Designing a minibinder against a phenylalanine--tRNA ligase domain

The target is the tRNA-binding domain of the phenylalanine--tRNA ligase beta subunit from Synechococcus elongatus.

Target sequence: RTWAAGVVVGRVLEREQHPNADRLSVCQVEIGQAEPVTIVCGASNVRADIWVAVATLGSYLPCIDLKLKPTKLRGVRSEGMICSLSELGLTKESEGIHIFPEDAGLQAGQPVG

Starting binder sequence: QDLEEVFSKDNFFAKFMEILLLIQDTGSIEEAIEQAIEDNIDEYKENGYYDEFIRLVEYLRKKLEKFFQ

Predicted starting complex, target first:
């Protein structure tokens, strides 16, 4: 399986409970663009101040065979996807979103590799 | 009936994303589908799109099961 094009390292700046969905979080994520983007996430392990893998708009998501586009999820516009390794096709299984080590020298917007 | 025609491309994509996010939480396609039905069924019954919603969910289940096989 191959990496989805356009997946970058992101830094979750803020996480809050989605106002209309108990199982979803609304996150503000730095992905190397001029402004942080809003991303709705379903994983229970998402929290502020972590490094994550972010599929950016226009990325091909092999798990749904579609390109990622801006999506309103229960009234909140989401502009990306915080990914697990299995959703990216890199493993057969994973638990929650992938969180990179804090001491890996990461920068928001760098390609995931 | 064509699912994409009943649900606009954006609504169809939004339901794919919603279910994918529920898989992130549950780790199970079956549990994610059950939760998606619970989360949405009352709205679609009220709007008269219940049968179309169920067909969309079954389409998504089959697509996701093929990927995670």
């Amino acid at each position: 399986r191959t990496w989805a094009a356009g997946v970058v390292v992101g830094r979750v700046l803020e996480r809050e409970q989605h106002p209309n969905a108990d199982r979803l979080s609304v996150c503000q994520v730095e992905i190397g663009q001029a402004e942080p983007v809003t991303i709705v996430c379903g994983a229970s392990n998402v929290r502020a101040d972590i490094w994550v893998a972010v599929a950016t708009l226009g990325s091909y998501l092999p798990c749904i065979d579609l390109k990622l586009k801006p999506t309103k999820l229960r009234g909140v516009r989401s502009e990306g996807m915080i990914c697990s390794l299995s959703e990216l096709g890199l493993t057969k299984e994973s638990e929650g979103i992938h969180i990179f080590p804090e001491d890996a020298g990461l920068q928001a917007g760098q390609p995931v590799g | 009936q064509d699912l994409e025609e009943v649900f606009s491309k954006d609504n169809f994509f939004a339901k794919f994303m919603e279910i994918l996010l529920l898989i992130q939480d549950t780790g199970s396609i079956e549990e994610a589908i059950e939760q998606a039905i619970e989360d949405n069924i009352d709205e679609y019954k009220e709007n008269g799109y219940y049968d179309e919603f169920i067909r969309l969910v079954e389409y998504l289940r089959k697509k996701l099961e093929k990927f995670f096989q």

All structures and outcomes here come from computed models of the complex, not from measurements.

1. Problem: Binder F13 lies against target L66, K67, L68, K69 and T71, while A14 grazes target T71, K72 and L73. What do F13->W and A14->Q do? Solution: The candidate ranks worse than the start and is dropped. W13 hydrogen-bonds to target T71 but leaves K67 and L68, and binder D10 loses its salt bridge to target K69. The larger ring may fit poorly, though neither substitution is tested alone.

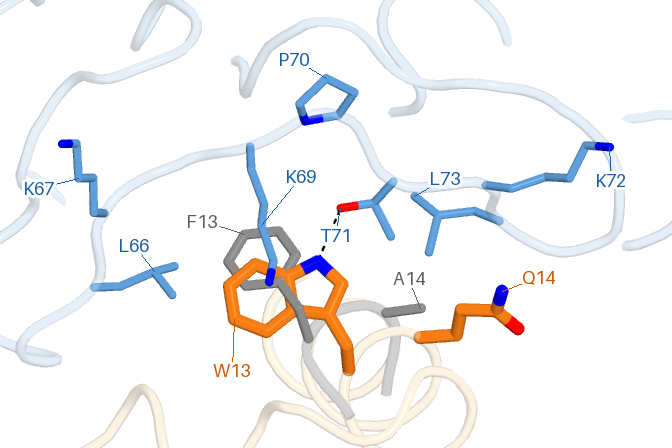
F13->W and A14->Q near target L66, K69 and T71, with old side chains gray, new ones orange and target residues blue. Here and below, any dashes link polar atoms that lie close in one sampled model; the text goes by what most predictions agree on, which may be fewer bonds.

2. Problem: Binder Q24 hydrogen-bonds to target E87 and the backbone of G42 and I82. How does Q24->W fare? Solution: Computed binding goes down sharply, and the starting design stays. The candidate cannot be placed reliably on the target. A bulky indole probably cannot reproduce the amide's hydrogen bonds.

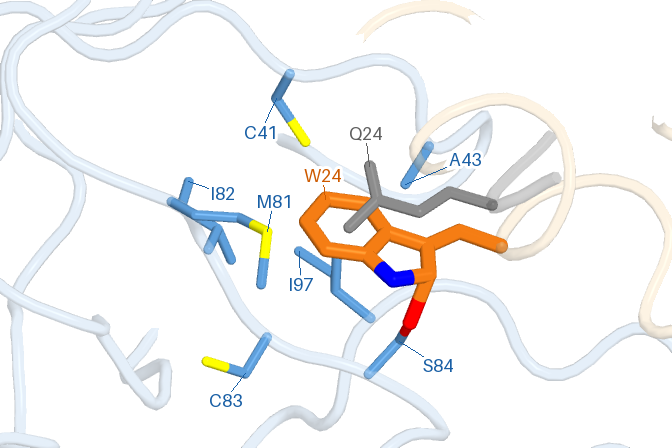
Q24->W near target A43, M81 and I82.

3. Problem: Binder L22 touches target R23, and binder D25 forms a salt bridge with that arginine. What follows from L22->Y and D25->G? Solution: The pair ranks better and becomes the best design so far. Y22 reaches both R23 and L24 of the target, and G25 makes a backbone-to-backbone hydrogen bond with target G42. Broader packing and a closer backbone approach may together outweigh the lost salt bridge.

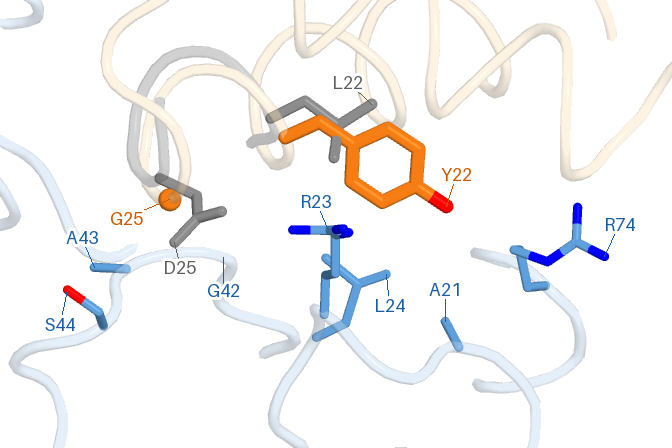
L22->Y and D25->G near target R23, L24 and G42.

4. Problem: Binder Q24 still bonds to target G42, I82 and the acidic E87. What does Q24->K do? Solution: This candidate is predicted to bind more weakly, so glutamine stays. K24 forms a salt bridge with target E87 and keeps the I82 bond, but loses G42. Lysine can only donate hydrogen bonds, whereas this site seems to suit an amide, which also accepts them.

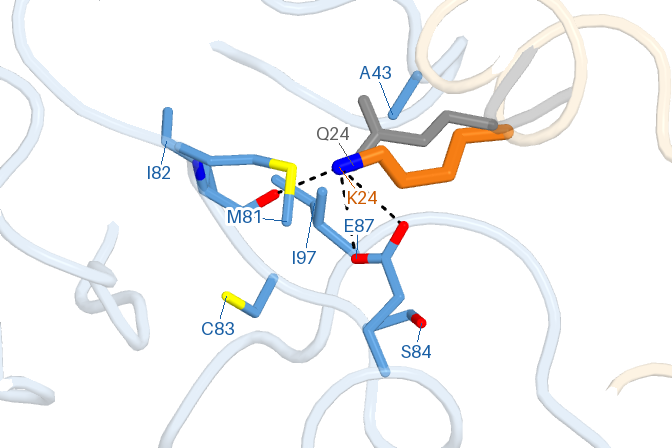
Q24->K near target A43, I82 and E87.

5. Problem: Binder K63, in helix 4, makes a salt bridge with target D65. Does K63->R matter? Solution: Computed binding is about unchanged, and lysine is kept. R63 hydrogen-bonds to the backbone of target D65 instead, apparently an even trade of polar contacts.

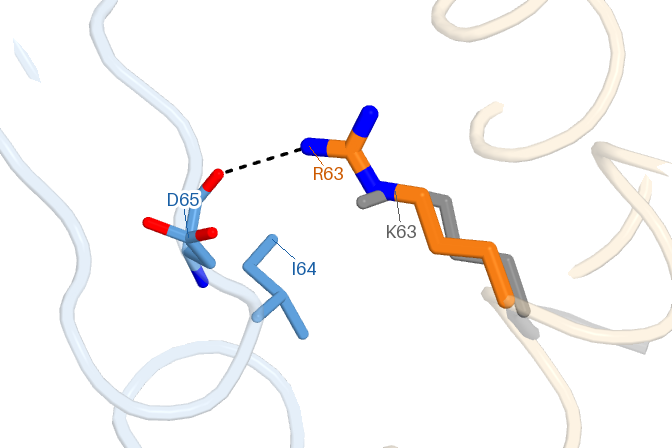
K63->R beside target I64 and D65.

6. Problem: Binder A14 only brushes target T71, K72 and L73. What happens with A14->L? Solution: The candidate ranks about level with the best design so far and is not adopted. Leucine hardly engages those residues either, suggesting that the site has room but offers little to pack against.

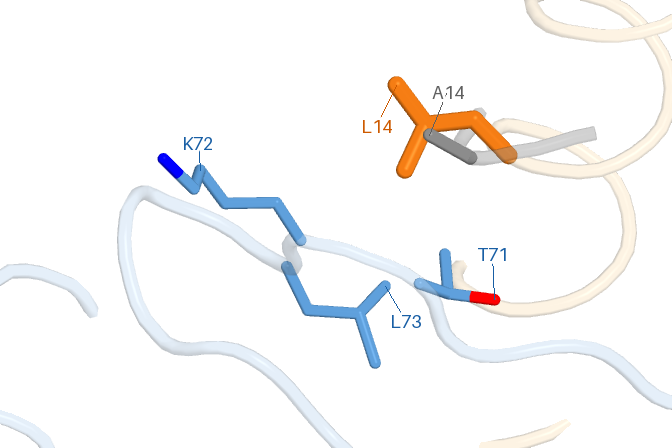
A14->L near target T71, K72 and L73.

7. Problem: In helix 2, binder M17 touches target L66, and E18 forms a salt bridge with target R74. How do M17->F and E18->W perform? Solution: Computed binding goes down, and both are discarded. F17 meets target T71, L73 and M81, while W18 meets target L24, L73 and R74. This packing may not repay the lost charge pair and the lost hydrogen bond from binder N40 to target R74.

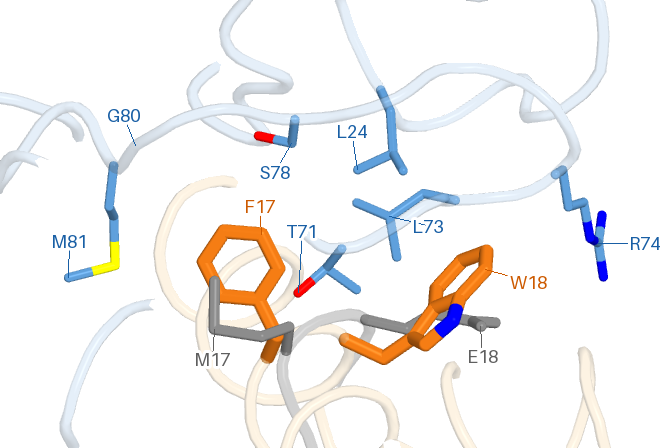
M17->F and E18->W among target L24, L73, R74 and M81.

8. Problem: Binder Q24 bonds to target G42, I82 and E87, while F67 rests on target I64 and D65. What comes of Q24->I with F67->I? Solution: The candidate ranks worse and is set aside. I24 touches target A43, E87 and G96, and I67 keeps only target I64. The likely cost is at position 24, where a hydrocarbon side chain makes none of glutamine's hydrogen bonds.

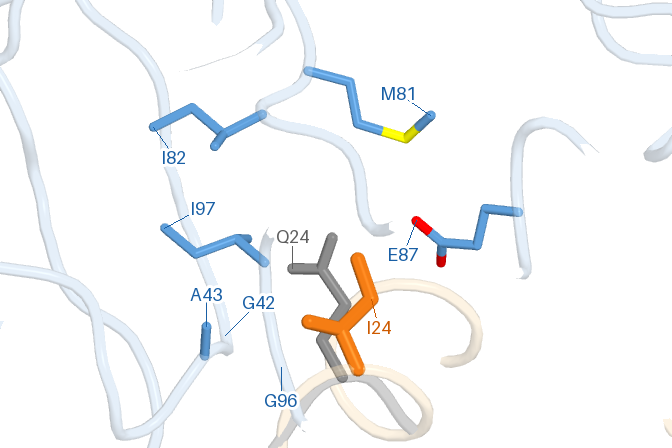
Q24->I near target A43, E87 and G96.

9. Problem: Binder E18 pairs with target R74 from within helix 2. What is the effect of E18->P? Solution: The candidate ranks far worse and is rejected, with no dependable bound arrangement. Proline removes the charge and lacks the backbone NH that a helix uses, so it probably distorts the main binding helix.

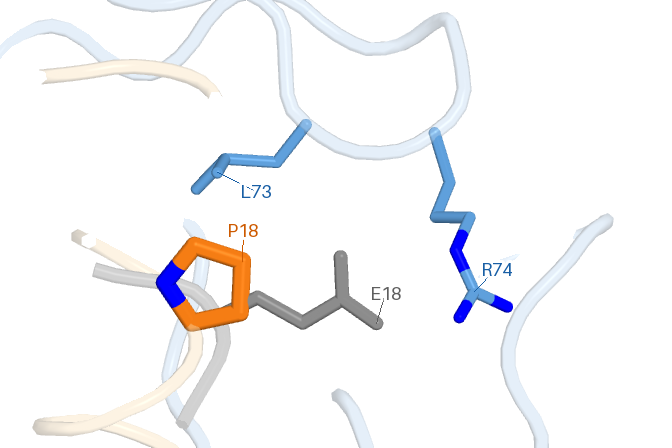
E18->P beside target L73 and R74.

10. Problem: Binder A14 sits at the edge of target T71, K72 and L73, and Q35 hydrogen-bonds to target R23. What do A14->K and Q35->E bring? Solution: Predicted binding is weaker, so neither is kept. K14 contacts target T71 and E35 forms a salt bridge with target R23, but binder E18 lets go of target R74. That loss may outweigh the gains.

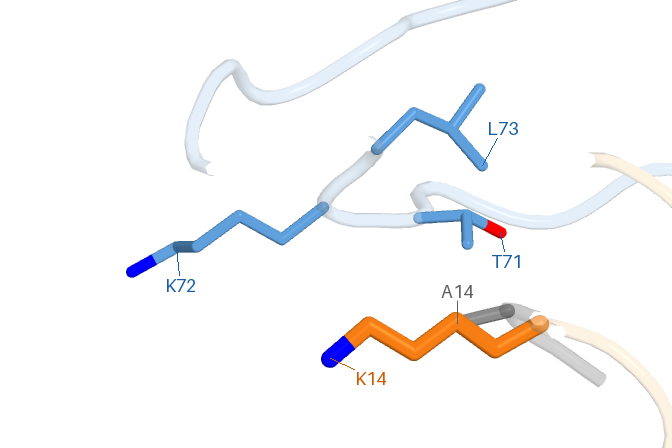
A14->K near target T71, K72 and L73.

11. Problem: In helix 3, binder Q35 bonds to target R23, while I37 has no lasting target contact. How do Q35->N and I37->V compare? Solution: The ranking hardly moves, and the best design so far stands. The shorter amide keeps the bond. Binder E38 and D39 gain salt bridges to target R23, so extra charge pairs there seem to be worth little.

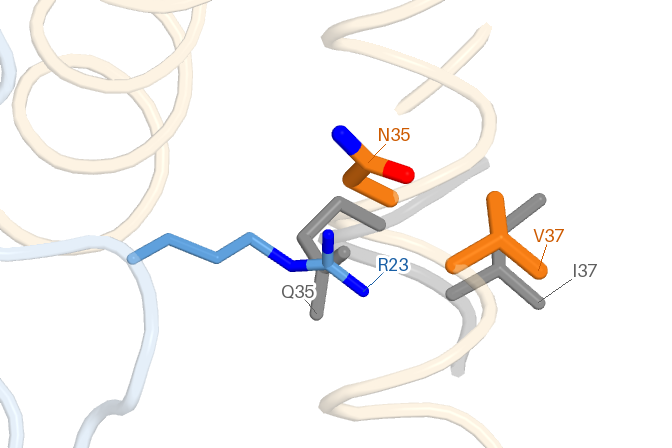
Q35->N and I37->V with target R23.

12. Problem: Binder E18 pairs with target R74, and Y22 covers target R23 and L24. What happens with E18->K and Y22->Q? Solution: Computed binding falls steeply, and both are dropped. No trustworthy pose emerges. Lysine may repel target R74 while glutamine gives up the ring's packing, but the two effects cannot be separated.

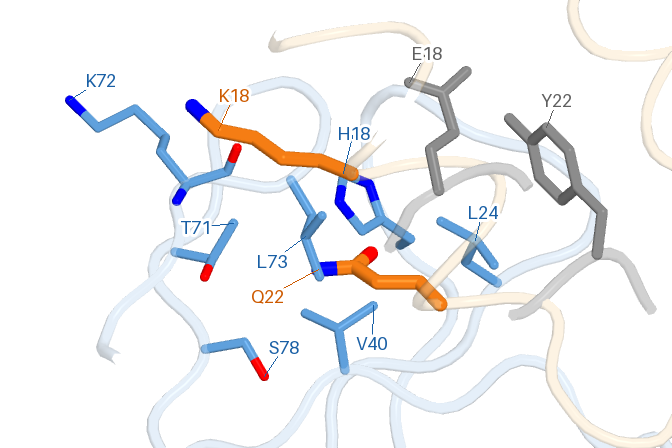
E18->K and Y22->Q laid onto the earlier design's pose, near target L24, V40 and L73.

13. Problem: Binder A14 lightly touches target T71, K72 and L73, and F68 lies on target I64 and E87. What do A14->G and F68->K do? Solution: The candidate ranks worse and is not carried forward. K68 merely grazes target K92, and binder F67 loses target I64 and D65. Helix 4 probably loses useful packing, and glycine may also loosen helix 2.

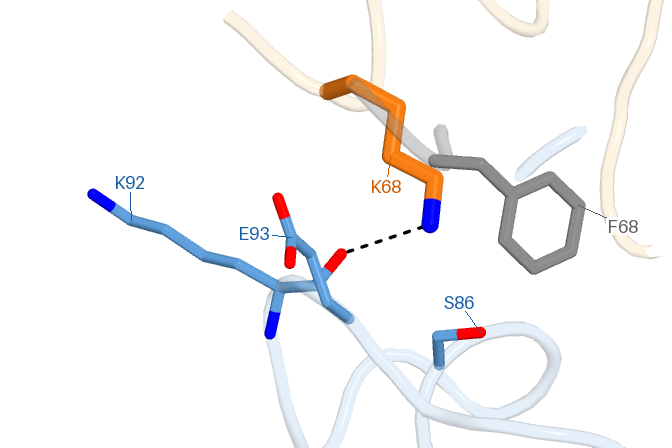
F68->K near target S86, K92 and E93, with the old binder laid onto the new pose.

14. Problem: Binder E38 has no stable target partner, and F67 contacts target I64 and D65. What results from E38->R with F67->I? Solution: The candidate is predicted to bind more tightly and becomes the best design so far. I67 keeps target I64, R38 sits near the like-charged target R23, and binder F68 loses target E87. These contacts do not explain the gain, and neither substitution can be credited alone.

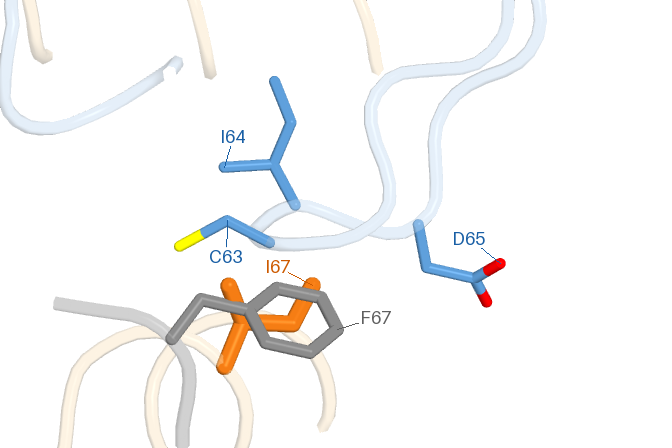
F67->I beside target C63, I64 and D65.

15. Problem: Binder Y22 lies across target R23 and L24, and I67 touches target I64. How do Y22->G and I67->V fare? Solution: Computed binding goes down, so tyrosine and isoleucine remain. V67 reaches target C63 and I64, but G22 makes no consistent contact. Losing the tyrosine ring is the likelier cause.

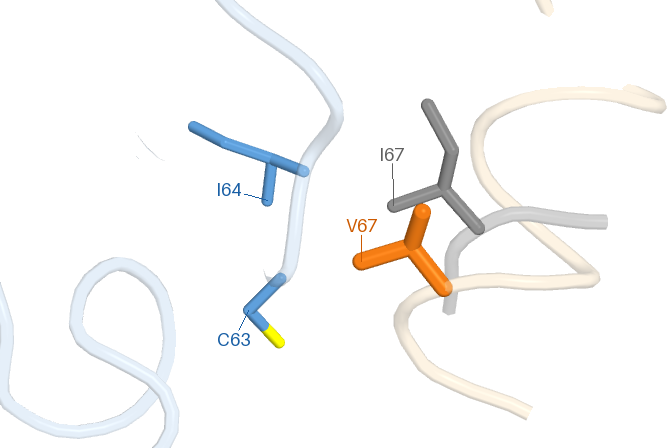
I67->V beside target C63 and I64.

16. Problem: Binder G25 bonds to the backbone of target G42, and Q35 bonds to target R23. What follows from G25->L and Q35->S? Solution: The candidate is predicted to bind far more weakly and is discarded. L25 leans on target R23 without the G42 bond, S35 loses touch with the target, and binder F13 and F16 leave target L66. A bulky side chain at position 25 may push helix 2 out of place.

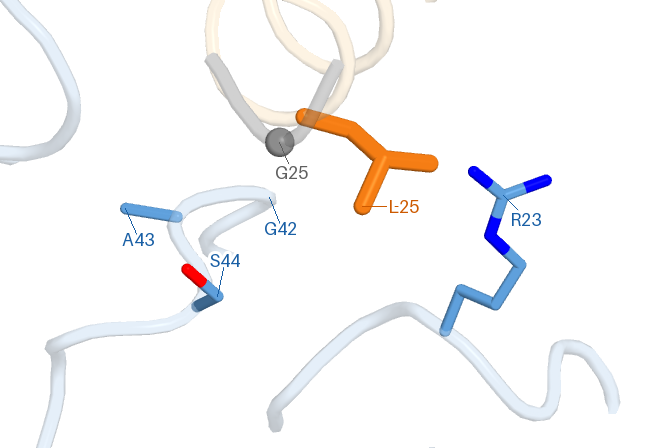
G25->L near target R23, G42 and A43.

17. Problem: Binder F13 sits against target L66, K69 and T71. What does F13->H do? Solution: Computed binding goes up, making this the best design so far. H13 still touches target K69 and T71 and adds hydrogen bonds to T71 and the K67 backbone, while binder M17 and L20 gain packing. Tryptophan also bonded to target T71 in candidate 1, so histidine's advantage may lie in its compact ring and backbone bond.

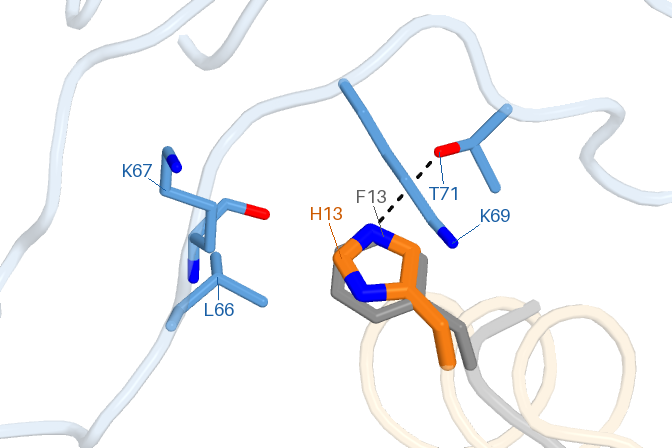
F13->H among target L66, K67, K69 and T71.

18. Problem: Binder F16 contacts target L66, and Y22 contacts target R23 and L24. What comes of F16->R and Y22->D? Solution: The pair ranks far worse and is rejected. R16 hydrogen-bonds to the backbone of target I64 and D65, and binder D22 forms a salt bridge with target R74. These polar contacts apparently cannot replace the packing of two aromatic rings.

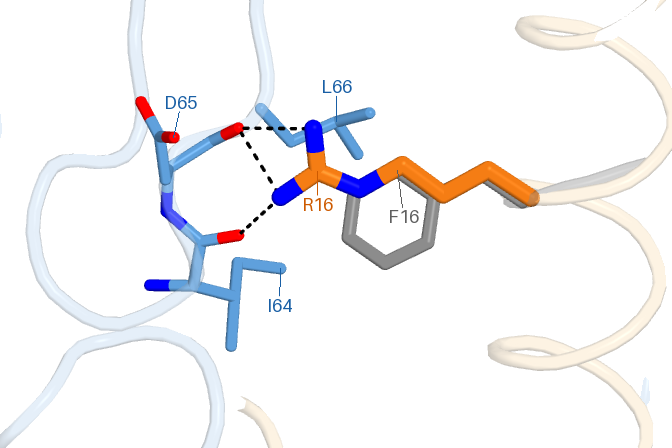
F16->R near target I64, D65 and L66.

19. Problem: Binder Q35 both touches and hydrogen-bonds to target R23. What is the effect of Q35->F? Solution: Computed binding stays about the same, and glutamine is retained. F35 lies against target R23 without the hydrogen bond, and binder R38 gains a salt bridge to target D22. The bond from position 35 appears to be replaceable.

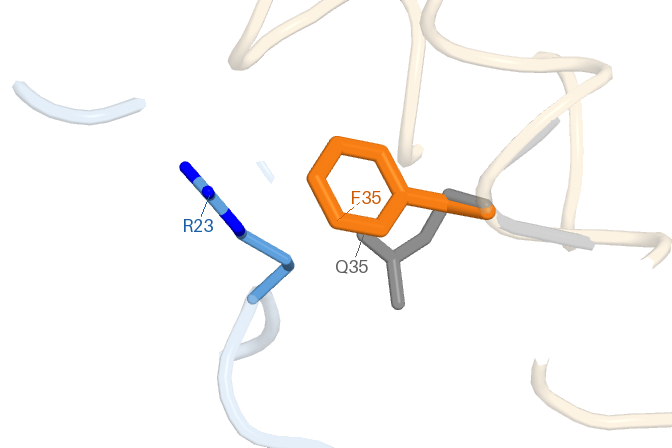
Q35->F beside target R23.

The best design overall is candidate 17, which carries F13->H, L22->Y, D25->G, E38->R and F67->I. It ranks far better than the start, and its interface is predicted with confidence.

Final binder sequence: QDLEEVFSKDNFHAKFMEILLYIQGTGSIEEAIEQAIRDNIDEYKENGYYDEFIRLVEYLRKKLEKIFQ

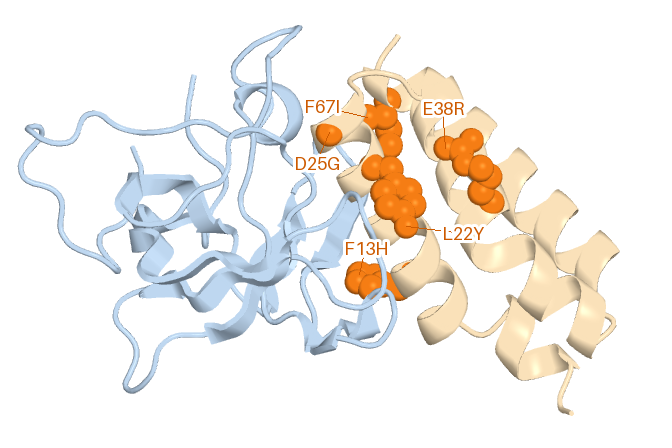
The final complex, with the target pale blue, the binder pale orange and side chains that differ from the start as orange spheres.

What does this target want from a binder? The predictions favor an interface carried by binder helix 2, with hydrogen bonds to the target's backbone at both ends of the contact. At one end, a compact polar ring, H13, reaches target K67. At the other, the amide of Q24 bonds to target G42 and I82 as well as E87, and G25 lies close against target G42. Between them, the favored design sets nonpolar F16, M17, L20 and L21 against target L24, V40, I64, L66 and L73. It also keeps acidic E18 beside target R74 and aromatic Y22 over target R23 and L24.

In binder helix 4, the predictions favor hydrophobic I67 and F68 against target I64. Binder positions 14, 35 and 63 are more forgiving, accepting leucine, phenylalanine and arginine respectively with little change. The clearest things to avoid are replacing Q24 and putting proline at position 18. Paired substitutions also argue against a positive charge at 18, bulk at 25, and removing the rings at 16, 22 or 68. A new salt bridge is no assurance of better computed binding, especially when it costs packing or a backbone hydrogen bond.